Researcher: A tryptophan lies on a strand in the middle of this site, on a ferroxidase from Dothideomycetidae, possibly just one domain of it.

The target sequence is: MPDAEDPPASNPEPTYHVRDPTPLADEEYATLAESLMEQILTKVEEIQEEREDVDVEYSAGVLSITFPPAGTYVINKQPPNKQIWLSSPISGPKRYDWAALGEGMESKEGSGVGEWVYLRDGSRLSELLRKELGISVVPDQDQGT

The starting 63-residue minibinder is: EFYISEAMAKVAFSSPDYAVRFVYNFADTREERLELVRYLLSVIPEDKPEVRKALEKVLAKLQ

In silico complex, binder last:
């Protein structure tokens, strides 16, 4: 299937981009967002046990992480938009949307698997957390609650 | 519309460059960026004049 070989007719190949965010019910968003925040909190608390200069506070849907030498990270829920907002002192501020895994025809509600994605460039929140904070979170970890 | 926690706002004001990136990265459309920069200017501490100046430049550019 020569998809890249066609001359420019009136049918250019679509530019691949990160999919639109998955619509979420309020309760579904609340579950996914809280699972994420709790995982981050737990992982940073584990780091705190080994690094006295690391501090973390979680209150009212806002995580504040002091993580020298990088600085302070803030991660908060954005329920009106069903997003997670992150401010990184290294890579800058990003807003993440929930995007179900399923770039193919099979992706639909109920897959139960997805990631928080910065839709502007397709980067994943999990990648930032691993690279900058050294923590690993899993999508949808406590969806069964 | 936005909810910006006090902690998030404090990070936004950590440097002029960060504040500008904050506006452009957290908001995608001109209208969203205008709303965000106006909010930040309404809550910025008085001891951050260089950050305030940078945000005022962004506001002027977007208007």
């Amino acid at each position: 299937m020569p998809d890249a070989e066609d001359p420019p007719a009136s049918n250019p190949e679509p530019t691949y981009h990160v999919r639109d965010p998955t619509p979420l019910a309020d309760e579904e968003y609340a579950t996914l967002a809280e699972s994420l925040m709790e995982q981050i909190l737990t992982k940073v608390e584990e780091i705190q046990e080994e690094r006295e200069d690391v501090d973390v506070e979680y209150s009212a849907g806002v995580l504040s992480i002091t993580f020298p030498p990088a600085g302070t990270y803030v991660i908060n829920k954005q329920p009106p938009n069903k997003q997670i907002w992150l401010s990184s002192p290294i890579s800058g501020p990003k807003r993440y949307d929930w995007a179900a895994l399923g770039e193919g025809m099979e992706s639909k509600e109920g897959s139960g698997v997805g990631e928080w994605v910065y839709l502007r460039d397709g980067s994943r929140l999990s990648e930032l957390l691993r690279k900058e904070l050294g923590i690993s979170v899993v999508p949808d970890q406590d969806q069964g609650t | 519309e936005f909810y910006i926690s006090e902690a998030m706002a404090k990070v936004a004001f950590s440097s002029p460059d960060y504040a500008v990136r904050f506006v452009y990265n957290f908001a995608d459309t001109r209208e969203e960026r205008l709303e965000l920069v106006r909010y930040l200017l309404s809550v910025i501490p008085e001891d951050k004049p260089e950050v305030r100046k940078a945000l005022e430049k962004v506001l002027a550019k977007l208007q």

How do they meet?

Modeller: The structures and binding outcomes here are all computed, not measured. The binder's Phe2, Ile4, Met8 and Phe26 gather around that tryptophan, target Trp85. Binder helix 1 covers target Val74 and Ser87, while helix 2 runs over Pro93 toward Arg95 and Arg120. Each round alters the reference, meaning the best design so far.

Researcher: Round one changes binder Phe26 to Trp and Asp28 to Leu. Phe26, in helix 2, lies against target Trp85, Leu86 and Pro93 through Arg95; loop residue Asp28 forms a salt bridge with Arg120. Is predicted binding better afterward, or not?

Modeller: It's worse, so the start remains the reference. No reliable pose emerges. The larger ring may crowd the site, or the lost charge may matter.

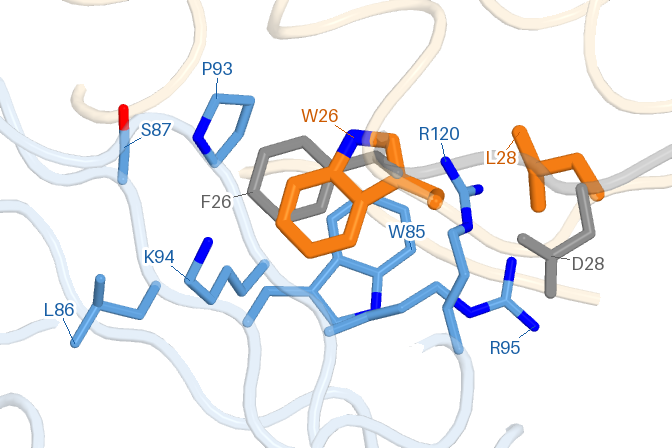
Phe26 to Trp and Asp28 to Leu, overlaid on the earlier pose, with old side chains gray, new ones orange and target residues, including Trp85, Arg95 and Arg120, blue. These views use one predicted model apiece and draw its polar contacts as dashes; the text counts only contacts that most of the models share.

Researcher: Next come Tyr18 to Val and Arg33 to Tyr. Tyr18, in helix 2, hydrogen-bonds to target Ser87 and the Ser88 backbone and touches Gly92 and Pro93. Arg33, in helix 3, sits near the similarly charged target Arg120. Does this loosen the modelled hold?

Modeller: No, it's about the same, and the reference stays. Val18 has no stable contact, Tyr33 grazes Arg120, and binder Phe22 gains target Ser87. Relieving repulsion might offset the lost tyrosine contacts.

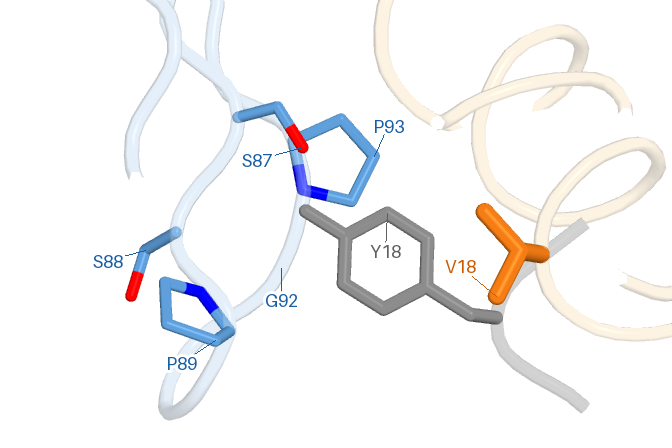
Tyr18 to Val beside target Ser87, Ser88 and Pro93.

Researcher: Take Ala7 to Gln, Arg21 to Pro and Asp28 to Asn. Ala7, in helix 1, touches target Val74; Arg21 bonds to the Ser91 backbone and rests on Pro93; Asp28 pairs with Arg120. Is predicted binding gained or reduced?

Modeller: Greatly reduced, with no dependable pose. Proline plausibly disrupts helix 2, though the other substitutions could contribute.

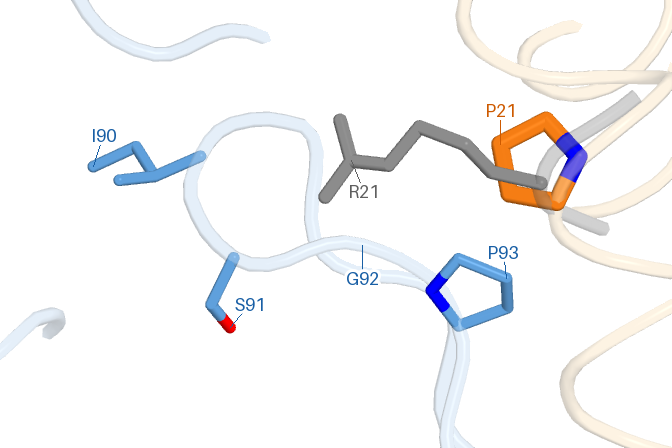
Arg21 to Pro, overlaid on the earlier pose, near target Ser91 and Pro93.

Researcher: Now Glu1 to Arg, Phe26 to Met and Glu32 to Leu. Terminal Glu1 brushes target Pro80 and Asn81, Phe26 spans Trp85 and Arg95, and Glu32, in helix 3, just reaches Arg95. Is this variant predicted to be the better binder?

Modeller: Yes, and it becomes the reference. Arg1 makes a backbone hydrogen bond to Asn81, and Met26 keeps the ring's partners except Leu86. Binder Met8 gains target Asn76, while Tyr18 loses its Ser87 bond. Flexible methionine may fit more easily, but its share isn't isolated.

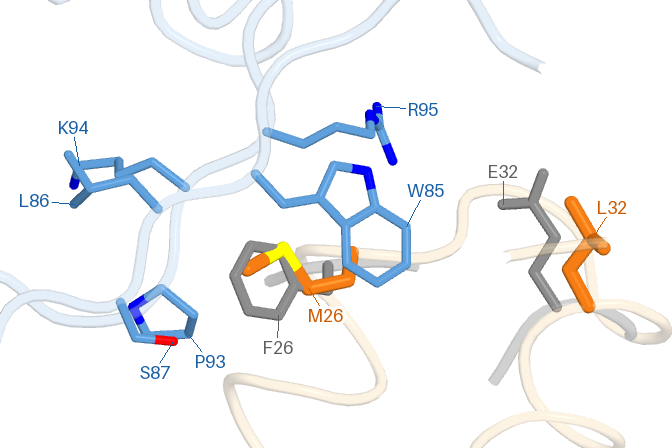
Phe26 to Met and Glu32 to Leu, with target Trp85, Pro93 and Arg95.

Researcher: Binder Val11, in helix 1, rests on target Ser87. Is predicted binding better after Val11 to Met?

Modeller: Better, yes, and it carries forward. Met11 keeps Ser87 and adds target Thr72, Tyr73, Val74 and Pro89. Its longer, unbranched chain probably covers surface that valine cannot span.

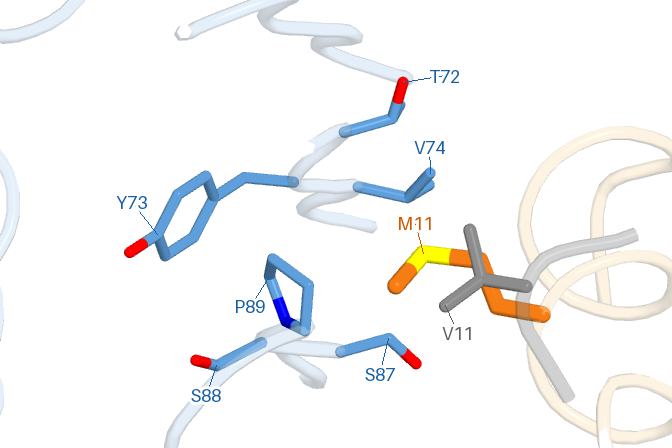
Val11 to Met among target Thr72, Val74, Ser87 and Pro89.

Researcher: Binder Tyr18 bonds to the target's Ser88 backbone and lies over Gly92 and Pro93. Does Tyr18 to Ile weaken the computed hold?

Modeller: Yes, sharply. Ile18 only skims Pro93, and binder Tyr3, Ser5 and Met8 lose target Asn76. Isoleucine probably lacks the reach and bonding group, although valine is tolerated alongside Tyr33 in the starting design.

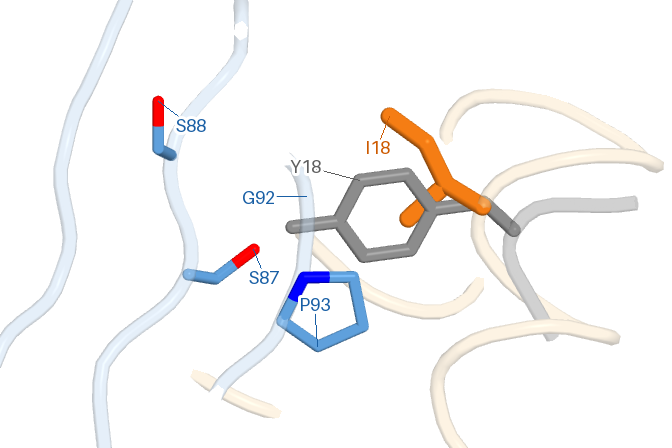
Tyr18 to Ile near target Ser88, Gly92 and Pro93.

Researcher: Consider Arg1 to Gly and Leu32 to Glu. Arg1's backbone bonds to target Asn81; Leu32 has no lasting partner. Is modelled binding gained or reduced?

Modeller: Gained, giving a new reference. Gly1 keeps the bond, which needs no side chain, and Glu32 forms a salt bridge with target Arg95. That pairing may help, though Glu32 hardly reaches Arg95 in the start, and Gly1 could contribute.

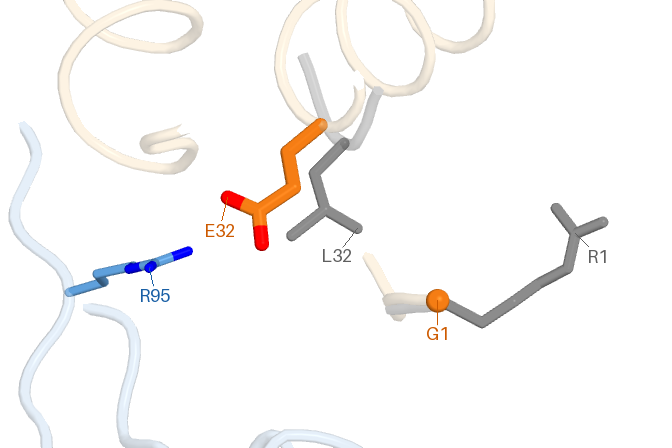
Arg1 to Gly and Leu32 to Glu, with target Arg95.

Researcher: What about Phe2 to Arg and Glu32 to Lys? Phe2, in the opening loop, leans on target Trp85, and Glu32 pairs with Arg95. Is this predicted to bind better?

Modeller: No, worse. Neither new residue holds a contact, binder Gly1 and Met26 lose their backbone bonds, and Asp28 loses its Arg120 bridge, though it and binder Asn25 gain Arg95 contacts. Added positive charge probably suits this arginine-bearing surface poorly.

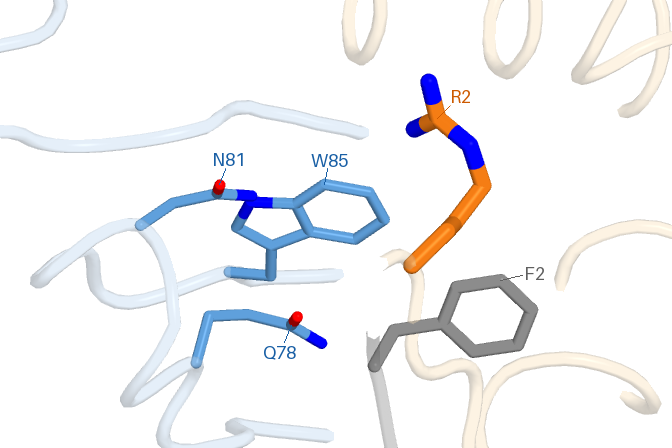
Phe2 to Arg near target Gln78, Asn81 and Trp85.

Researcher: Binder Asn25, in helix 2, sits on target Pro93 and hydrogen-bonds to its backbone and to Arg120. Does predicted binding improve after Asn25 to Met?

Modeller: No, it's far worse. Met25 touches target Pro93 and Tyr118 but makes neither bond. A long nonpolar chain may be a poor replacement for a compact one here.

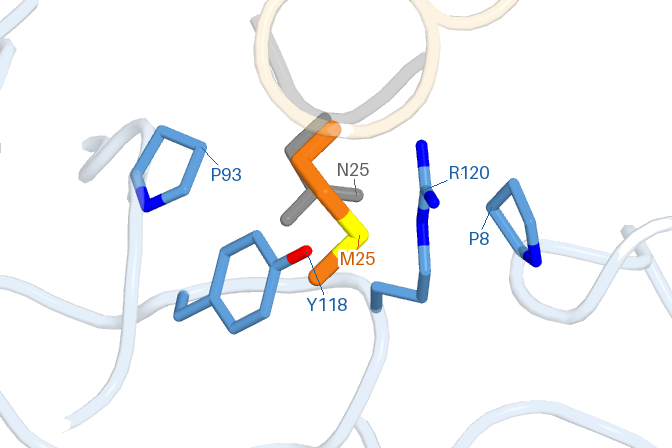
Asn25 to Met beside target Pro93, Tyr118 and Arg120.

Researcher: Next are Ile4 to Tyr and Tyr18 to Gln. Loop residue Ile4 touches target Trp85; Tyr18 covers Ser87, Gly92 and Pro93 and bonds to Ser88. Is the modelled hold reduced?

Modeller: Yes, greatly. Tyr4 still meets Trp85, but Gln18 finds no stable partner. Binder Ser5 and Met8 lose target Asn76, and Met11 loses Pro89. The missing ring at 18 is a plausible cause, though not separated from Tyr4.

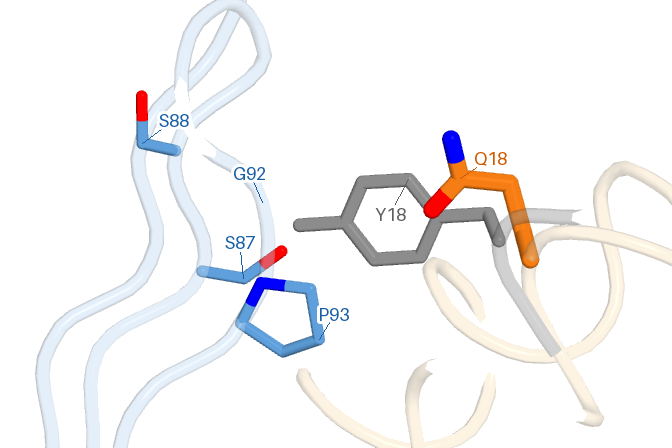
Tyr18 to Gln near target Ser87, Ser88 and Pro93.

Researcher: Take Tyr18 to Phe with Asp28 to Leu. Tyr18 has those same contacts, and Asp28 now bridges target Arg95 and Arg120. Is predicted binding gained or reduced?

Modeller: Much reduced, without a trustworthy pose. The hydroxyl and the negative charge disappear together, so either loss could be responsible.

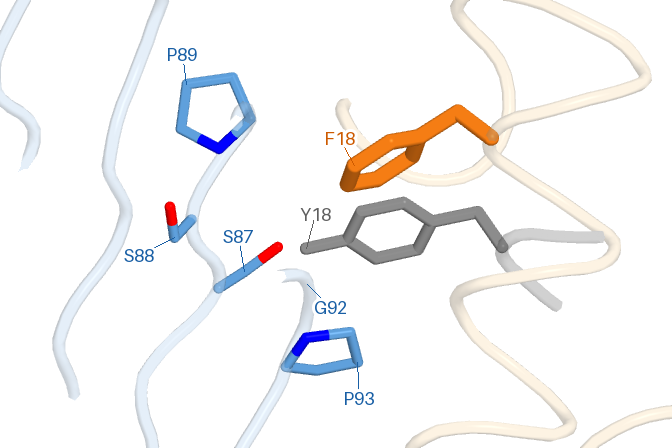
Tyr18 to Phe, overlaid on the earlier pose, near target Ser88 and Pro93.

Researcher: Now Ser5 to Pro and Ala27 to Gly, both in loops. Ser5 touches target Val62 and hydrogen-bonds to Asn76; Ala27's backbone bonds to Arg120. Is this the better predicted binder?

Modeller: Yes, and both carry forward. Pro5 nestles against Val62 and Asn76, while Gly27 grazes Arg95. Binder Met8 trades target Asn76 for Ser87, Met11 adds Ser88, and Asn25 bonds to Tyr118. Proline may steady one loop while glycine relaxes the other.

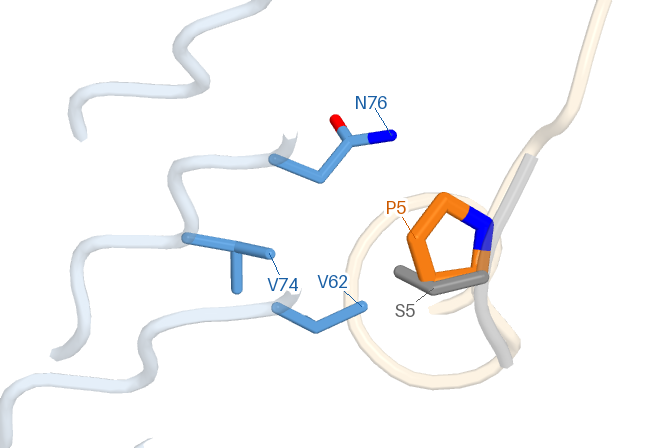
Ser5 to Pro beside target Val62, Val74 and Asn76.

Researcher: With Pro5 on target Val62 and Asn76, and Gly27 just reaching Arg95, is computed binding better after Pro5 to Ala and Gly27 to Pro?

Modeller: No, far worse. Ala5 keeps Val62, and the new residues make backbone bonds to Asn76 and Arg95 respectively. However, binder Glu32 loses its salt bridge, Asn25 its packing against Tyr118, and Leu36 its Trp85 contact. Moving the rigid residue may misalign helix 3.

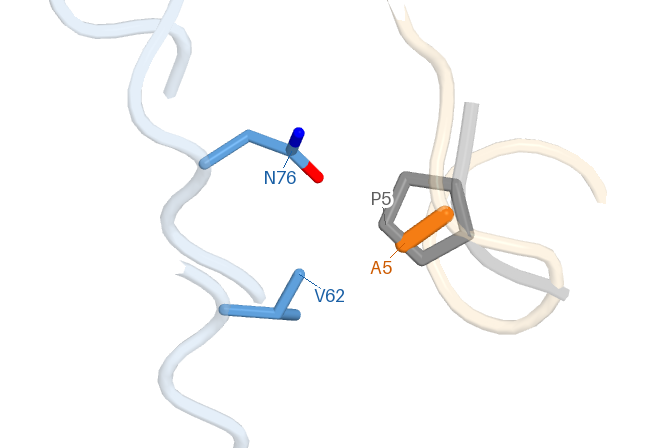
Pro5 to Ala near target Val62 and Asn76, with the old binder overlaid on the new pose.

Researcher: Consider Phe2 to Trp, Ala7 to Phe and Leu36 to Ser. Phe2 and Leu36 touch target Trp85, and Ala7 touches Val74. Does the predicted hold weaken?

Modeller: Yes, severely. Both new rings keep those partners, but Ser36 and binder Phe22 lose Trp85, and Gly1 and Tyr3 lose backbone bonds to Asn81 and Asn76. Extra bulk may displace the opening loop while serine leaves Trp85 less covered.

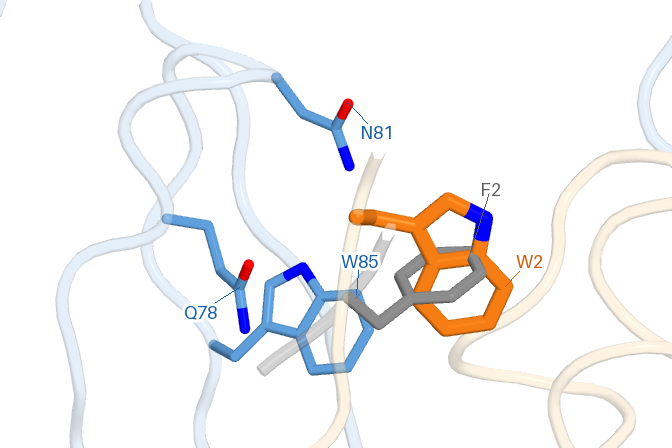
Phe2 to Trp near target Asn81 and Trp85, with the old binder overlaid on the new pose.

Researcher: Next come Met11 to Gly and Phe22 to Tyr. Met11 spans target Thr72 through Val74 and Ser87 through Pro89; Phe22, in helix 2, meets Trp85 and Pro93. Is modelled binding gained or reduced?

Modeller: Heavily reduced, and the pose shifts. Tyr22 keeps both partners, but Gly11 holds none, and the same two opening-loop bonds go. Losing methionine's coverage seems the likelier cause, though it isn't isolated.

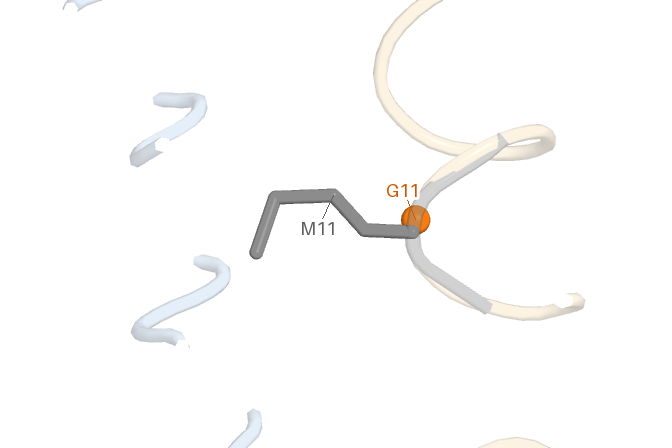
Met11 to Gly, with the old binder overlaid on the new pose and no target residue near enough to draw.

Researcher: Take Ile4 to Leu, Asn25 to Val and Asp28 to Gln. Ile4 and Asp28 now only brush target Trp85 and Arg95 respectively, while Asn25 bonds to Pro93 and Tyr118. Is this predicted to bind better?

Modeller: No, comparably, so the reference stays. Leu4 remains marginal, Gln28 rests on Arg95, and binder Glu32 loses its bridge. Val25 touches target Pro93, Lys94 and Tyr118, with a backbone bond to Arg95. Asparagine's bonds thus seem replaceable here, suggesting that methionine's trouble at 25 is partly shape.

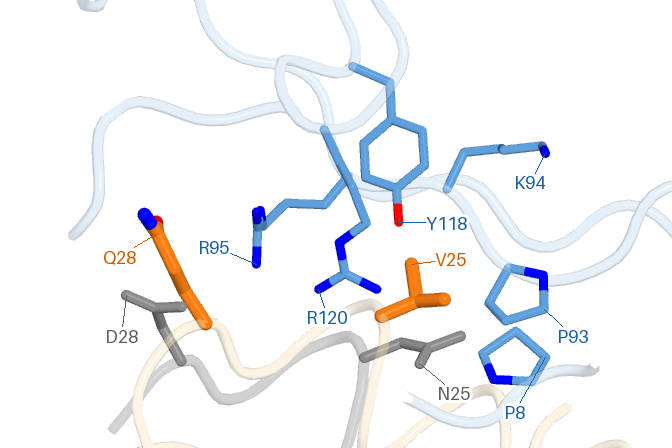
Asn25 to Val and Asp28 to Gln among target Pro93, Arg95 and Tyr118.

Researcher: Binder Met26 lies against target Trp85, Pro93, Lys94 and Arg95. Is predicted binding better after Met26 to Gln?

Modeller: Not better; it's about unchanged, and Met26 stays. Gln26 keeps those partners and adds bonds to the Lys94 and Arg95 backbones, while binder Gly1 loses its bond and Tyr18 its Ser88 packing. The new bonds may merely repay those losses and the cost of burying an amide.

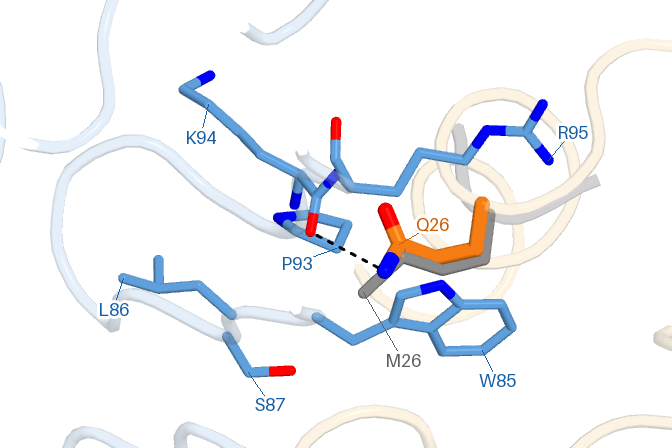
Met26 to Gln beside target Trp85, Lys94 and Arg95.

Researcher: Now Phe2 to Gln and Met11 to Trp. Phe2 touches target Trp85, and Met11 covers the patch around Val74 and Ser87. Does this reduce the modelled hold?

Modeller: Yes, greatly. Gln2 keeps Trp85, and Trp11 bonds to the target's Thr72 backbone but loses Tyr73, Val74 and Ser88. Binder Gly1 and Tyr3 each lose a backbone bond, despite new bonds elsewhere to target Thr15 and His17. The rigid ring may fit poorly, though Gln2 could share the blame.

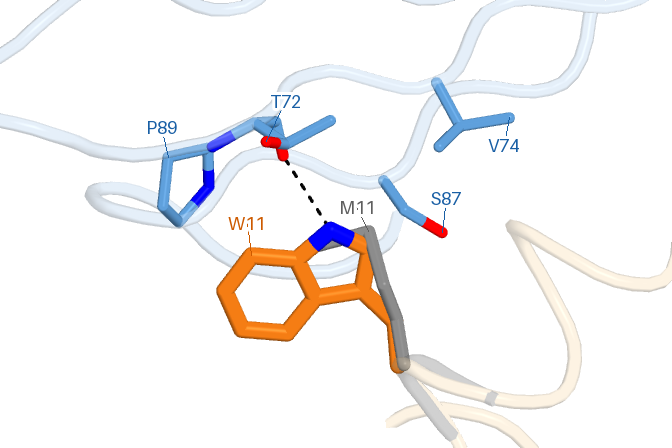
Met11 to Trp near target Thr72, Ser87 and Pro89, with the old binder overlaid on the new pose.

Researcher: Which design ranks best overall?

Modeller: The reference from round twelve, predicted to bind far better than the start, with a confidently modelled interface. It carries Glu1 to Gly, Ser5 to Pro, Val11 to Met, Phe26 to Met and Ala27 to Gly.

Its sequence is: GFYIPEAMAKMAFSSPDYAVRFVYNMGDTREERLELVRYLLSVIPEDKPEVRKALEKVLAKLQ

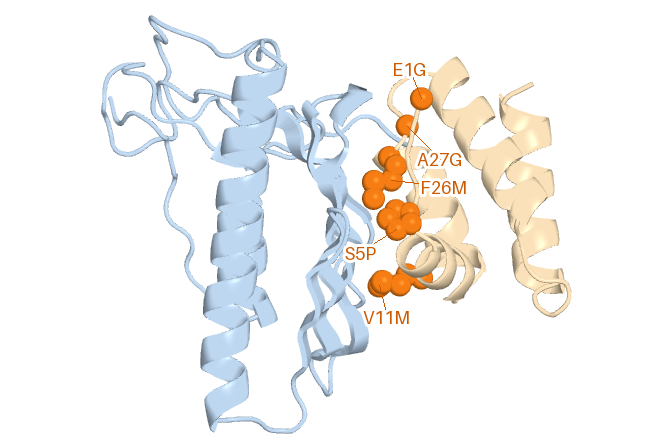
The whole final complex, with the target pale blue, the binder pale orange and side chains differing from the start as orange spheres.

Researcher: What does this target want from a binder?

Modeller: The predictions favor nonpolar cover for target Trp85, supplied by binder Phe2, Met8, Phe22 and Leu36, with a flexible Met or Gln at 26. Single substitutions support Met11 reaching across the target's strands, Tyr18 by target Ser88 and Pro93, and compact Asn over long Met at 25. Combined substitutions support, less directly, Gly1, Pro5, Gly27 and a Glu32 facing target Arg95.

They disfavor Ile at 18 and Met at 25. With less certainty about the individual culprits, they also disfavor Gly or Trp at 11, Trp at 26, bulk at 7, Pro at 21 or 27, Leu at 28, Ser at 36, and positive charge at 2 and 32.